Student: The target is a polymerase beta nucleotidyltransferase domain-containing protein from Cyanophyceae.

Target sequence: MLTARKNRAEFLLQMKKLQQQGWQAARQAAATLKEEFGANRVVLFGSMLDHQHMTWHSDIDLAVWGIETNHYLRAGAVAERGHHFSIDLIDAESSPPHIQAAIQQGIEL

Starting minibinder: QLTAAERAADALQPVLNFLRAYFREHRPGARPQPRHGRSPRGIRFRITFENPERRFVFEFRFQ

This is the structural model for those sequences.
């Protein structure tokens, strides 16, 4: 139906705008993780890489190297400052193989 | 000033420390993967301990 195709196209345009906001927030979060928590590498992965996989509630998925385990929960919470996205922070070195594969297809920040 | 998510993270830290010590002693090789997220119903933390044999998931909700 033409109306259904038009609504899908409008939704995808909105998701592309949301993705752009999400990448900006992800870069801000990565800077915070590096500066305040000692992260030496941060990779964005997951649904934020492709607006066609996003919803209005999509999280920012970040893989991180170099954050001490006892600071990890605080780091994830602090990374949410200054934007409206939820951060899903994962320790890259201890992640299972399917997550490591997803991280390899991510974008380094 | 701490946000609500930061306060929740600080409150959960002793629980994570206990779980890490427990799994180090009783399930060698199981590594913690704490995760943090939000939903309309509040702040959620998920802590997964996983090795090739077993997976244990603990979920905590605040507010």
């Amino acid at each position: 139906m033409l109306t259904a195709r038009k609504n899908r196209a409008e939704f995808l345009l909105q998701m592309k705008k949301l993705q752009q906001q999400g990448w900006q927030a992800a870069r801000q979060a990565a800077a915070t993780l590096k500066e305040e928590f000692g992260a030496n590498r941060v990779v964005l992965f997951g649904s934020m890489l492709d607006h066609q996989h996003m919803t209005w509630h999509s999280d920012i998925d970040l893989a991180v190297w170099g954050i001490e385990t006892n600071h990890y929960l605080r780091a994830g919470a602090v990374a949410e400052r200054g934007h409206h996205f939820s951060i899903d922070l994962i320790d890259a070195e201890s992640s299972p193989p399917h997550i490591q594969a997803a991280i390899q297809q991510g974008i380094e920040l | 000033q701490l946000t609500a998510a930061e306060r929740a993270a600080d409150a959960l830290q002793p629980v994570l420390n206990f779980l890490r010590a427990y799994f180090r002693e009783h399930r060698p090789g199981a590594r913690p993967q704490p995760r943090h997220g939000r939903s309309p119903r509040g702040i959620r933390f998920r802590i997964t301990f996983e090795n090739p044999e077993r997976r244990f998931v603990f979920e905590f909700r605040f507010q």

Tutor: All structures and outcomes here are a model's predictions, untested by experiment.

Student: The first trial is H36L, in the binder's first strand. H36 lies against the target's E80 and hydrogen bonds to it. What happens?

Tutor: The replacement is predicted to be neutral, so the starting design remains the parent, meaning the best design so far. Leucine loses the hydrogen bond but rests against the target's A77 and E80. Nonpolar contact may make up for the loss.

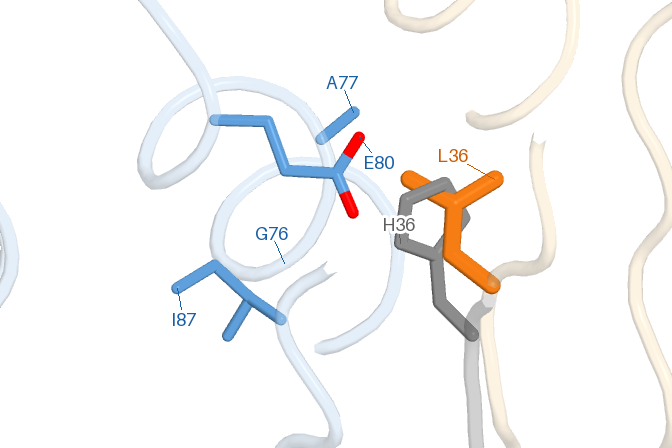
H36L near target G76, A77, E80 and I87, with the old side chain gray, the new one orange and target residues blue. These views use one predicted model apiece and draw its polar contacts as dashes; some don't hold up in repeat predictions, and the text doesn't count them.

Student: Next door, the binder's R35 forms a salt bridge with the target's D88. What about R35W?

Tutor: Predicted affinity is about the same, and the parent stays. Tryptophan lies against D88 and hydrogen bonds to it, which suggests that a large, uncharged donor can stand in for the charge pair.

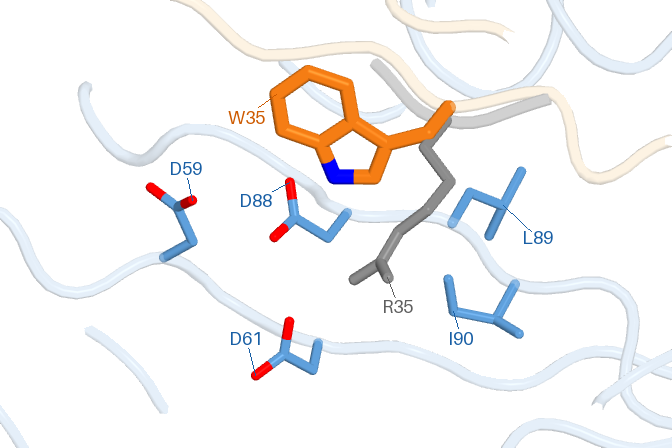
R35W with target D59, D61, D88, L89 and I90.

Student: On the same strand, R38 has a salt bridge to the target's E80 and a backbone hydrogen bond to its S86. How does R38P fare?

Tutor: It makes little predicted difference and is not kept. Proline, with neither a charge nor a backbone NH, loses both interactions but still touches E80. The binder's H36 trades its hydrogen bond to E80 for contact with target G76 and A77, while binder Q13 bonds to the backbone of target T69. Those gains may offset the losses.

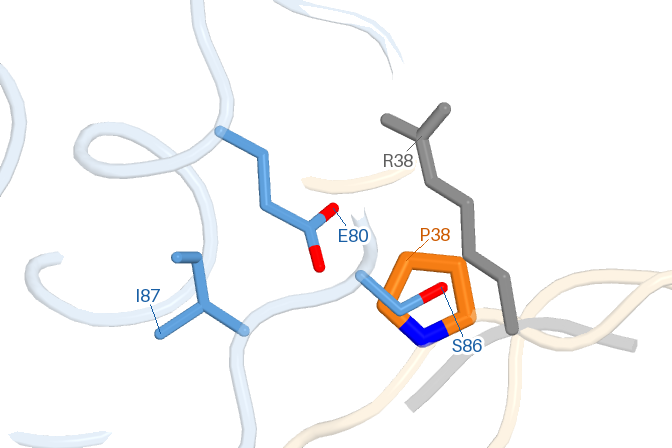
R38P beside target E80, S86 and I87.

Student: In the binder's helix, D10 sits against the target's R74 in a salt bridge. What does D10A do?

Tutor: The predicted effect is neutral, so D10 stays. Alanine has no lasting contact with the target, and a few contacts shift elsewhere. This salt bridge seems dispensable, perhaps because water competes for both charges.

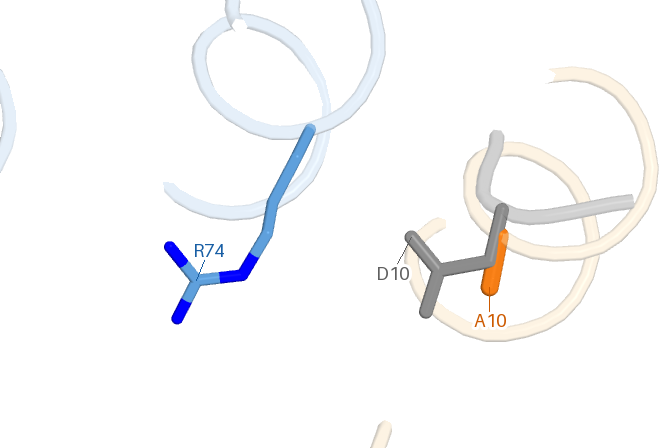
D10A and target R74.

Student: Back to the binder's H36 and its hydrogen bond with target E80. Suppose the replacement is H36N?

Tutor: By the model, that design is about as likely to bind as the parent, which stands. Asparagine bonds instead to the backbone of target L73 and touches G76. As with leucine, histidine's bond to E80 appears to be exchangeable for other contacts.

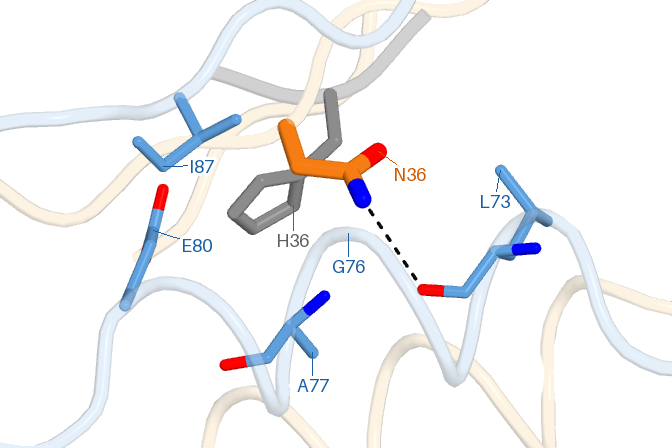
H36N among target L73, G76, A77, E80 and I87.

Student: E6R/Q13S changes two residues in the binder's helix. E6 rests on target A77 and V78 and forms a salt bridge with R81, while Q13 touches target N70. What is the result?

Tutor: Predicted affinity is far lower, and the pair is dropped. The model cannot place the binder reliably, so there are no new contacts to read. Arginine at position 6 would plausibly repel the target's R81, but its effect cannot be separated from that of serine.

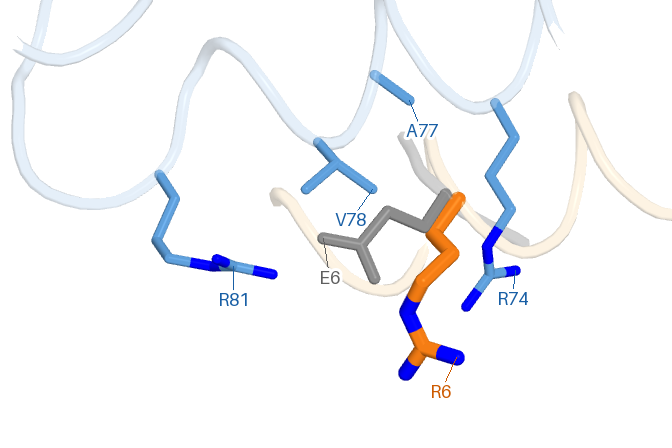
E6R with target R74, A77, V78 and R81.

Student: E59, in the binder's third strand, has no persistent contact with the target. Does E59D matter?

Tutor: It is expected neither to help nor to hurt, and E59 remains. Aspartate also stays clear of the target, though binder H36 picks up contact with target G76 and A77. Keeping the same charge away from the interface probably changes little.

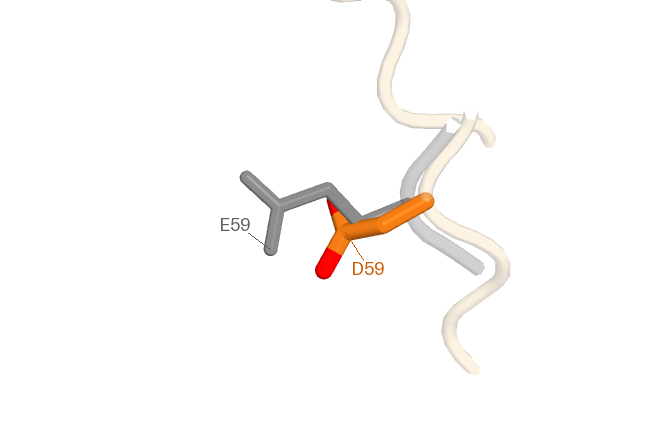
E59D, with no target residue near enough to be drawn.

Student: P34, in the binder's first strand, nestles against target Y72 and L73. How about P34I?

Tutor: This one is predicted to be beneficial, and it becomes the parent. Isoleucine contacts Y72, binder H36 gains target G76, and binder Q13 no longer rests against target N70. Those contacts don't clearly explain the gain. Isoleucine may simply suit a strand better, since it favors an extended backbone and supplies the NH that proline lacks.

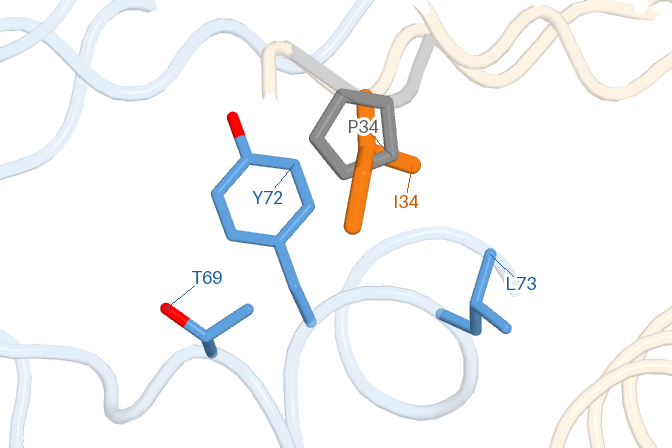
P34I beside target T69, Y72 and L73.

Student: In this parent, the binder's R38 still pairs with target E80. What comes of R38K?

Tutor: Predicted affinity hardly moves, so arginine stays. Lysine keeps the salt bridge, although a backbone hydrogen bond between binder P32 and target S94 is lost. Either positive side chain seems to serve beside E80.

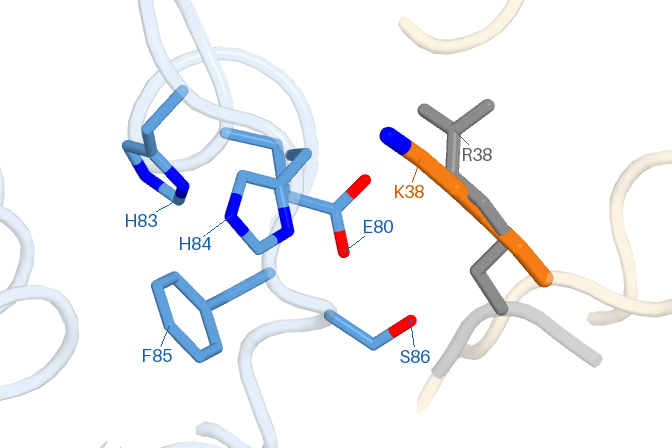
R38K with target E80, H83, H84, F85 and S86.

Student: R20, in the binder's helix, leans on target T69 and hydrogen bonds to N70. What follows from R20Q?

Tutor: The replacement is predicted to be neutral and is not carried forward. Glutamine only grazes those two residues, and binder P32 and Q33 lose contacts with target S94. Arginine's interactions here apparently add little overall.

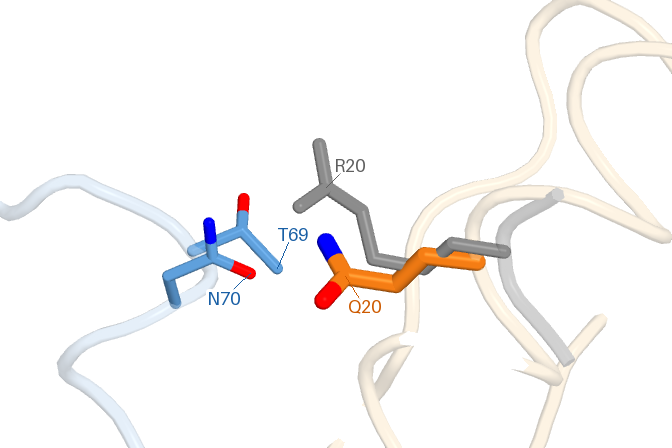
R20Q near target T69 and N70.

Student: The binder's A9, in the helix, and F45, in the second strand, both touch target L73. What about A9L/F45W?

Tutor: The design is much less likely to bind, by the model, and the parent is unchanged. No dependable arrangement of the complex emerges. Both replacements add bulk around the same leucine, so crowding is a reasonable guess, though either one could be responsible.

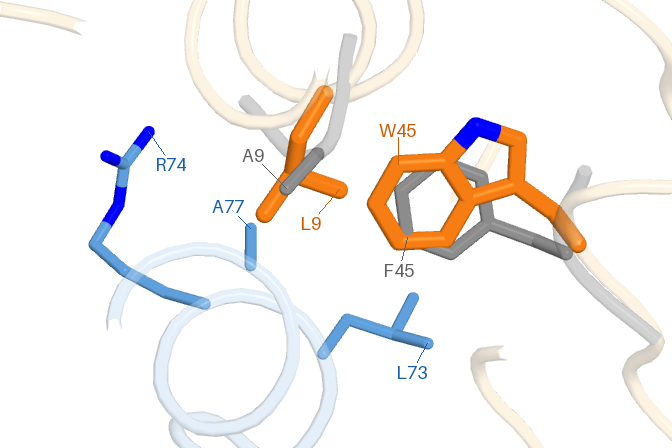
A9L/F45W with target L73, R74 and A77.

Student: The binder's H36 now lies against target G76 and E80. How does H36R do?

Tutor: Predicted affinity is higher, and H36R joins P34I in the parent. Arginine forms a salt bridge with E80 and a hydrogen bond to the backbone of target I87, while its own backbone bonds to target D88. Binder Q33 loses contact with target S94. Arginine's length and charge probably let it link the target's helix and strand, which neither leucine nor asparagine does in the starting design.

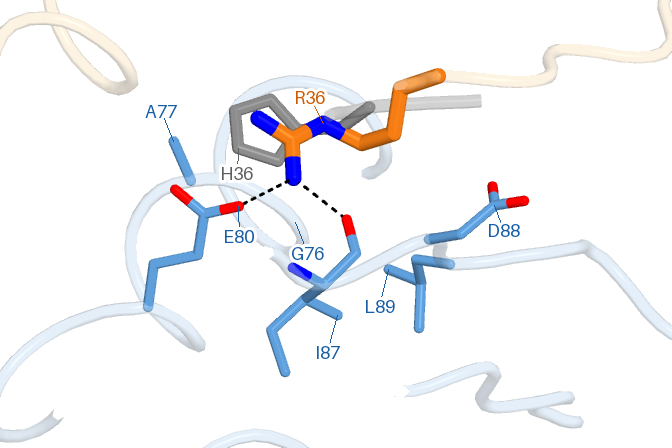
H36R among target G76, A77, E80, I87, D88 and L89.

Student: Binder Q13 now hydrogen bonds to the backbone of target N70, and binder F45 sits on target L73. What does Q13N/F45Y bring?

Tutor: The predicted effect is positive, and both enter the parent. Asparagine keeps the backbone bond and tyrosine stays on L73, while binder E6 loses a salt bridge with target R74. The contacts leave the improvement unexplained. A subtly better fit is possible, but neither replacement can take the credit alone.

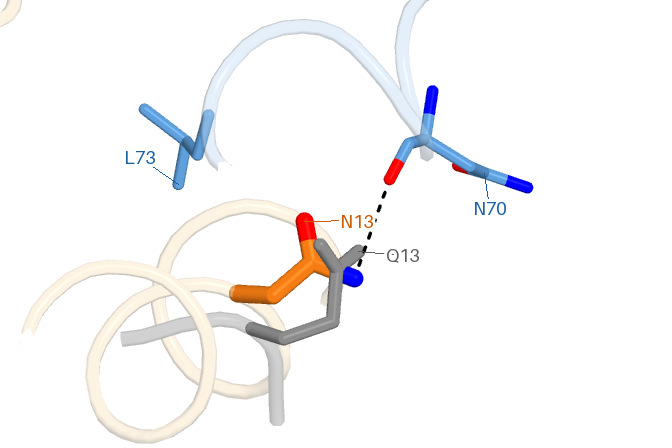
Q13N beside target N70 and L73.

Student: N17, in the binder's helix, only brushes target N70, and binder Y45 rests on target L73. What happens with N17L/Y45L?

Tutor: That pair is expected to hurt, so the parent keeps N17 and Y45. L17 reaches target T69 and N70, L45 still meets L73, and some other contacts form nearby. However, binder L12 loses L73, binder R31 loses target S94, and binder R20 shifts its hydrogen bond from N70 to T69. Removing the aromatic ring may loosen the fit around L73, though L17 could also be the cause.

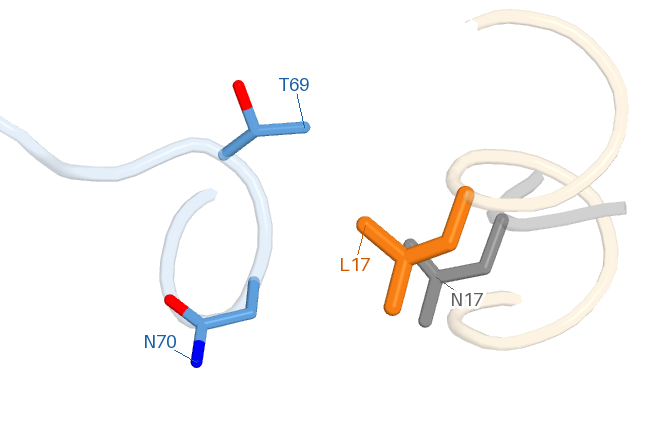
N17L near target T69 and N70.

Student: Binder R20 still touches target T69 and bonds to N70, while R27, in a binder loop, has no stable target contact. And R20L/R27A?

Tutor: By the model, this design is more likely to bind, and it becomes the parent. Leucine lies against T69 and N70, and A27 stays off the interface. Binder P32 gains T69, while binder R31 loses target S94. Leucine may cover this patch better than arginine or glutamine, but removing the loop's charge could contribute too.

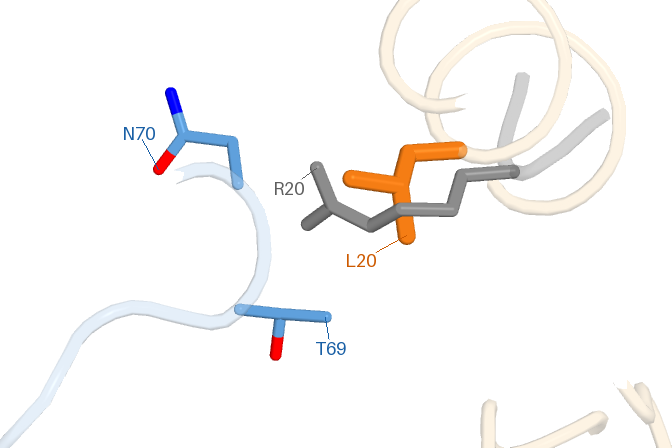
R20L with target T69 and N70.

Student: Binder R35 has a salt bridge to target D88 and touches I90, and binder R38 has one to target E80 and touches S86. How does R35T/R38A turn out?

Tutor: It is predicted to be deleterious, and both arginines stay. Threonine scarcely reaches I90, and alanine only skims target D59, E80 and S86. Both salt bridges vanish, as does the backbone bond from binder R36 to D88, although binder I34 gains target Y72. R35W and R38P each give up a bridge at no predicted cost in the starting design, so the trouble may be losing both together, or losing the contact that those replacements preserve.

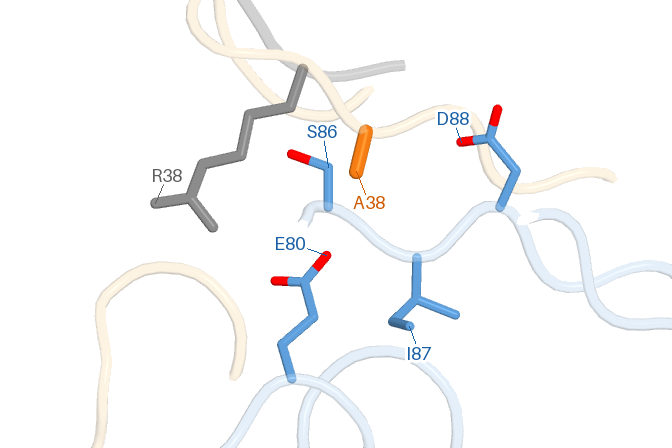
R38A beside target E80, S86, I87 and D88.

Student: Which design is best overall?

Tutor: The one carrying Q13N/R20L/R27A/P34I/H36R/F45Y. Its predicted affinity is far higher than the starting design's, and the model is confident of its interface.

Its sequence is: QLTAAERAADALNPVLNFLLAYFREHAPGARPQIRRGRSPRGIRYRITFENPERRFVFEFRFQ

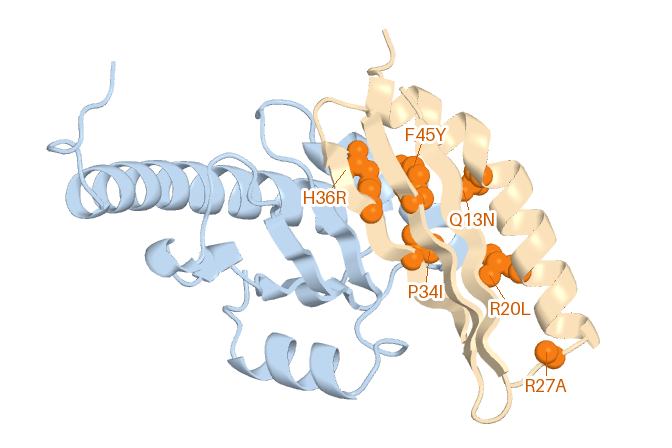
The whole final complex, with the target pale blue, the binder pale orange and side chains that differ from the start as orange spheres.

Student: So what does this target want from a binder?

Tutor: The predictions favor a snug, mostly nonpolar cradle for the target's L73, made by binder A9, L12, N13, L16, I34 and Y45. Isoleucine does better than proline at 34, and the best design has a small residue at 9 and an aromatic one at 45. Nearby, binder N13 bonds to the backbone of target N70, and binder L20 covers target T69 and N70, though each arrives as part of a pair.

They also favor a positively charged strand facing the target's E80 and D88. Arginine at binder position 36 has the clearest support, while 35 and 38 tolerate single replacements that stay in touch with those acids. In the helix, the best design keeps an acid at 6, facing target R81, whereas the acid at 10 looks optional.

The combinations they disfavor are added bulk at 9 and 45, a positive charge at 6 with serine at 13, leucines at both 17 and 45, and short side chains at both 35 and 38.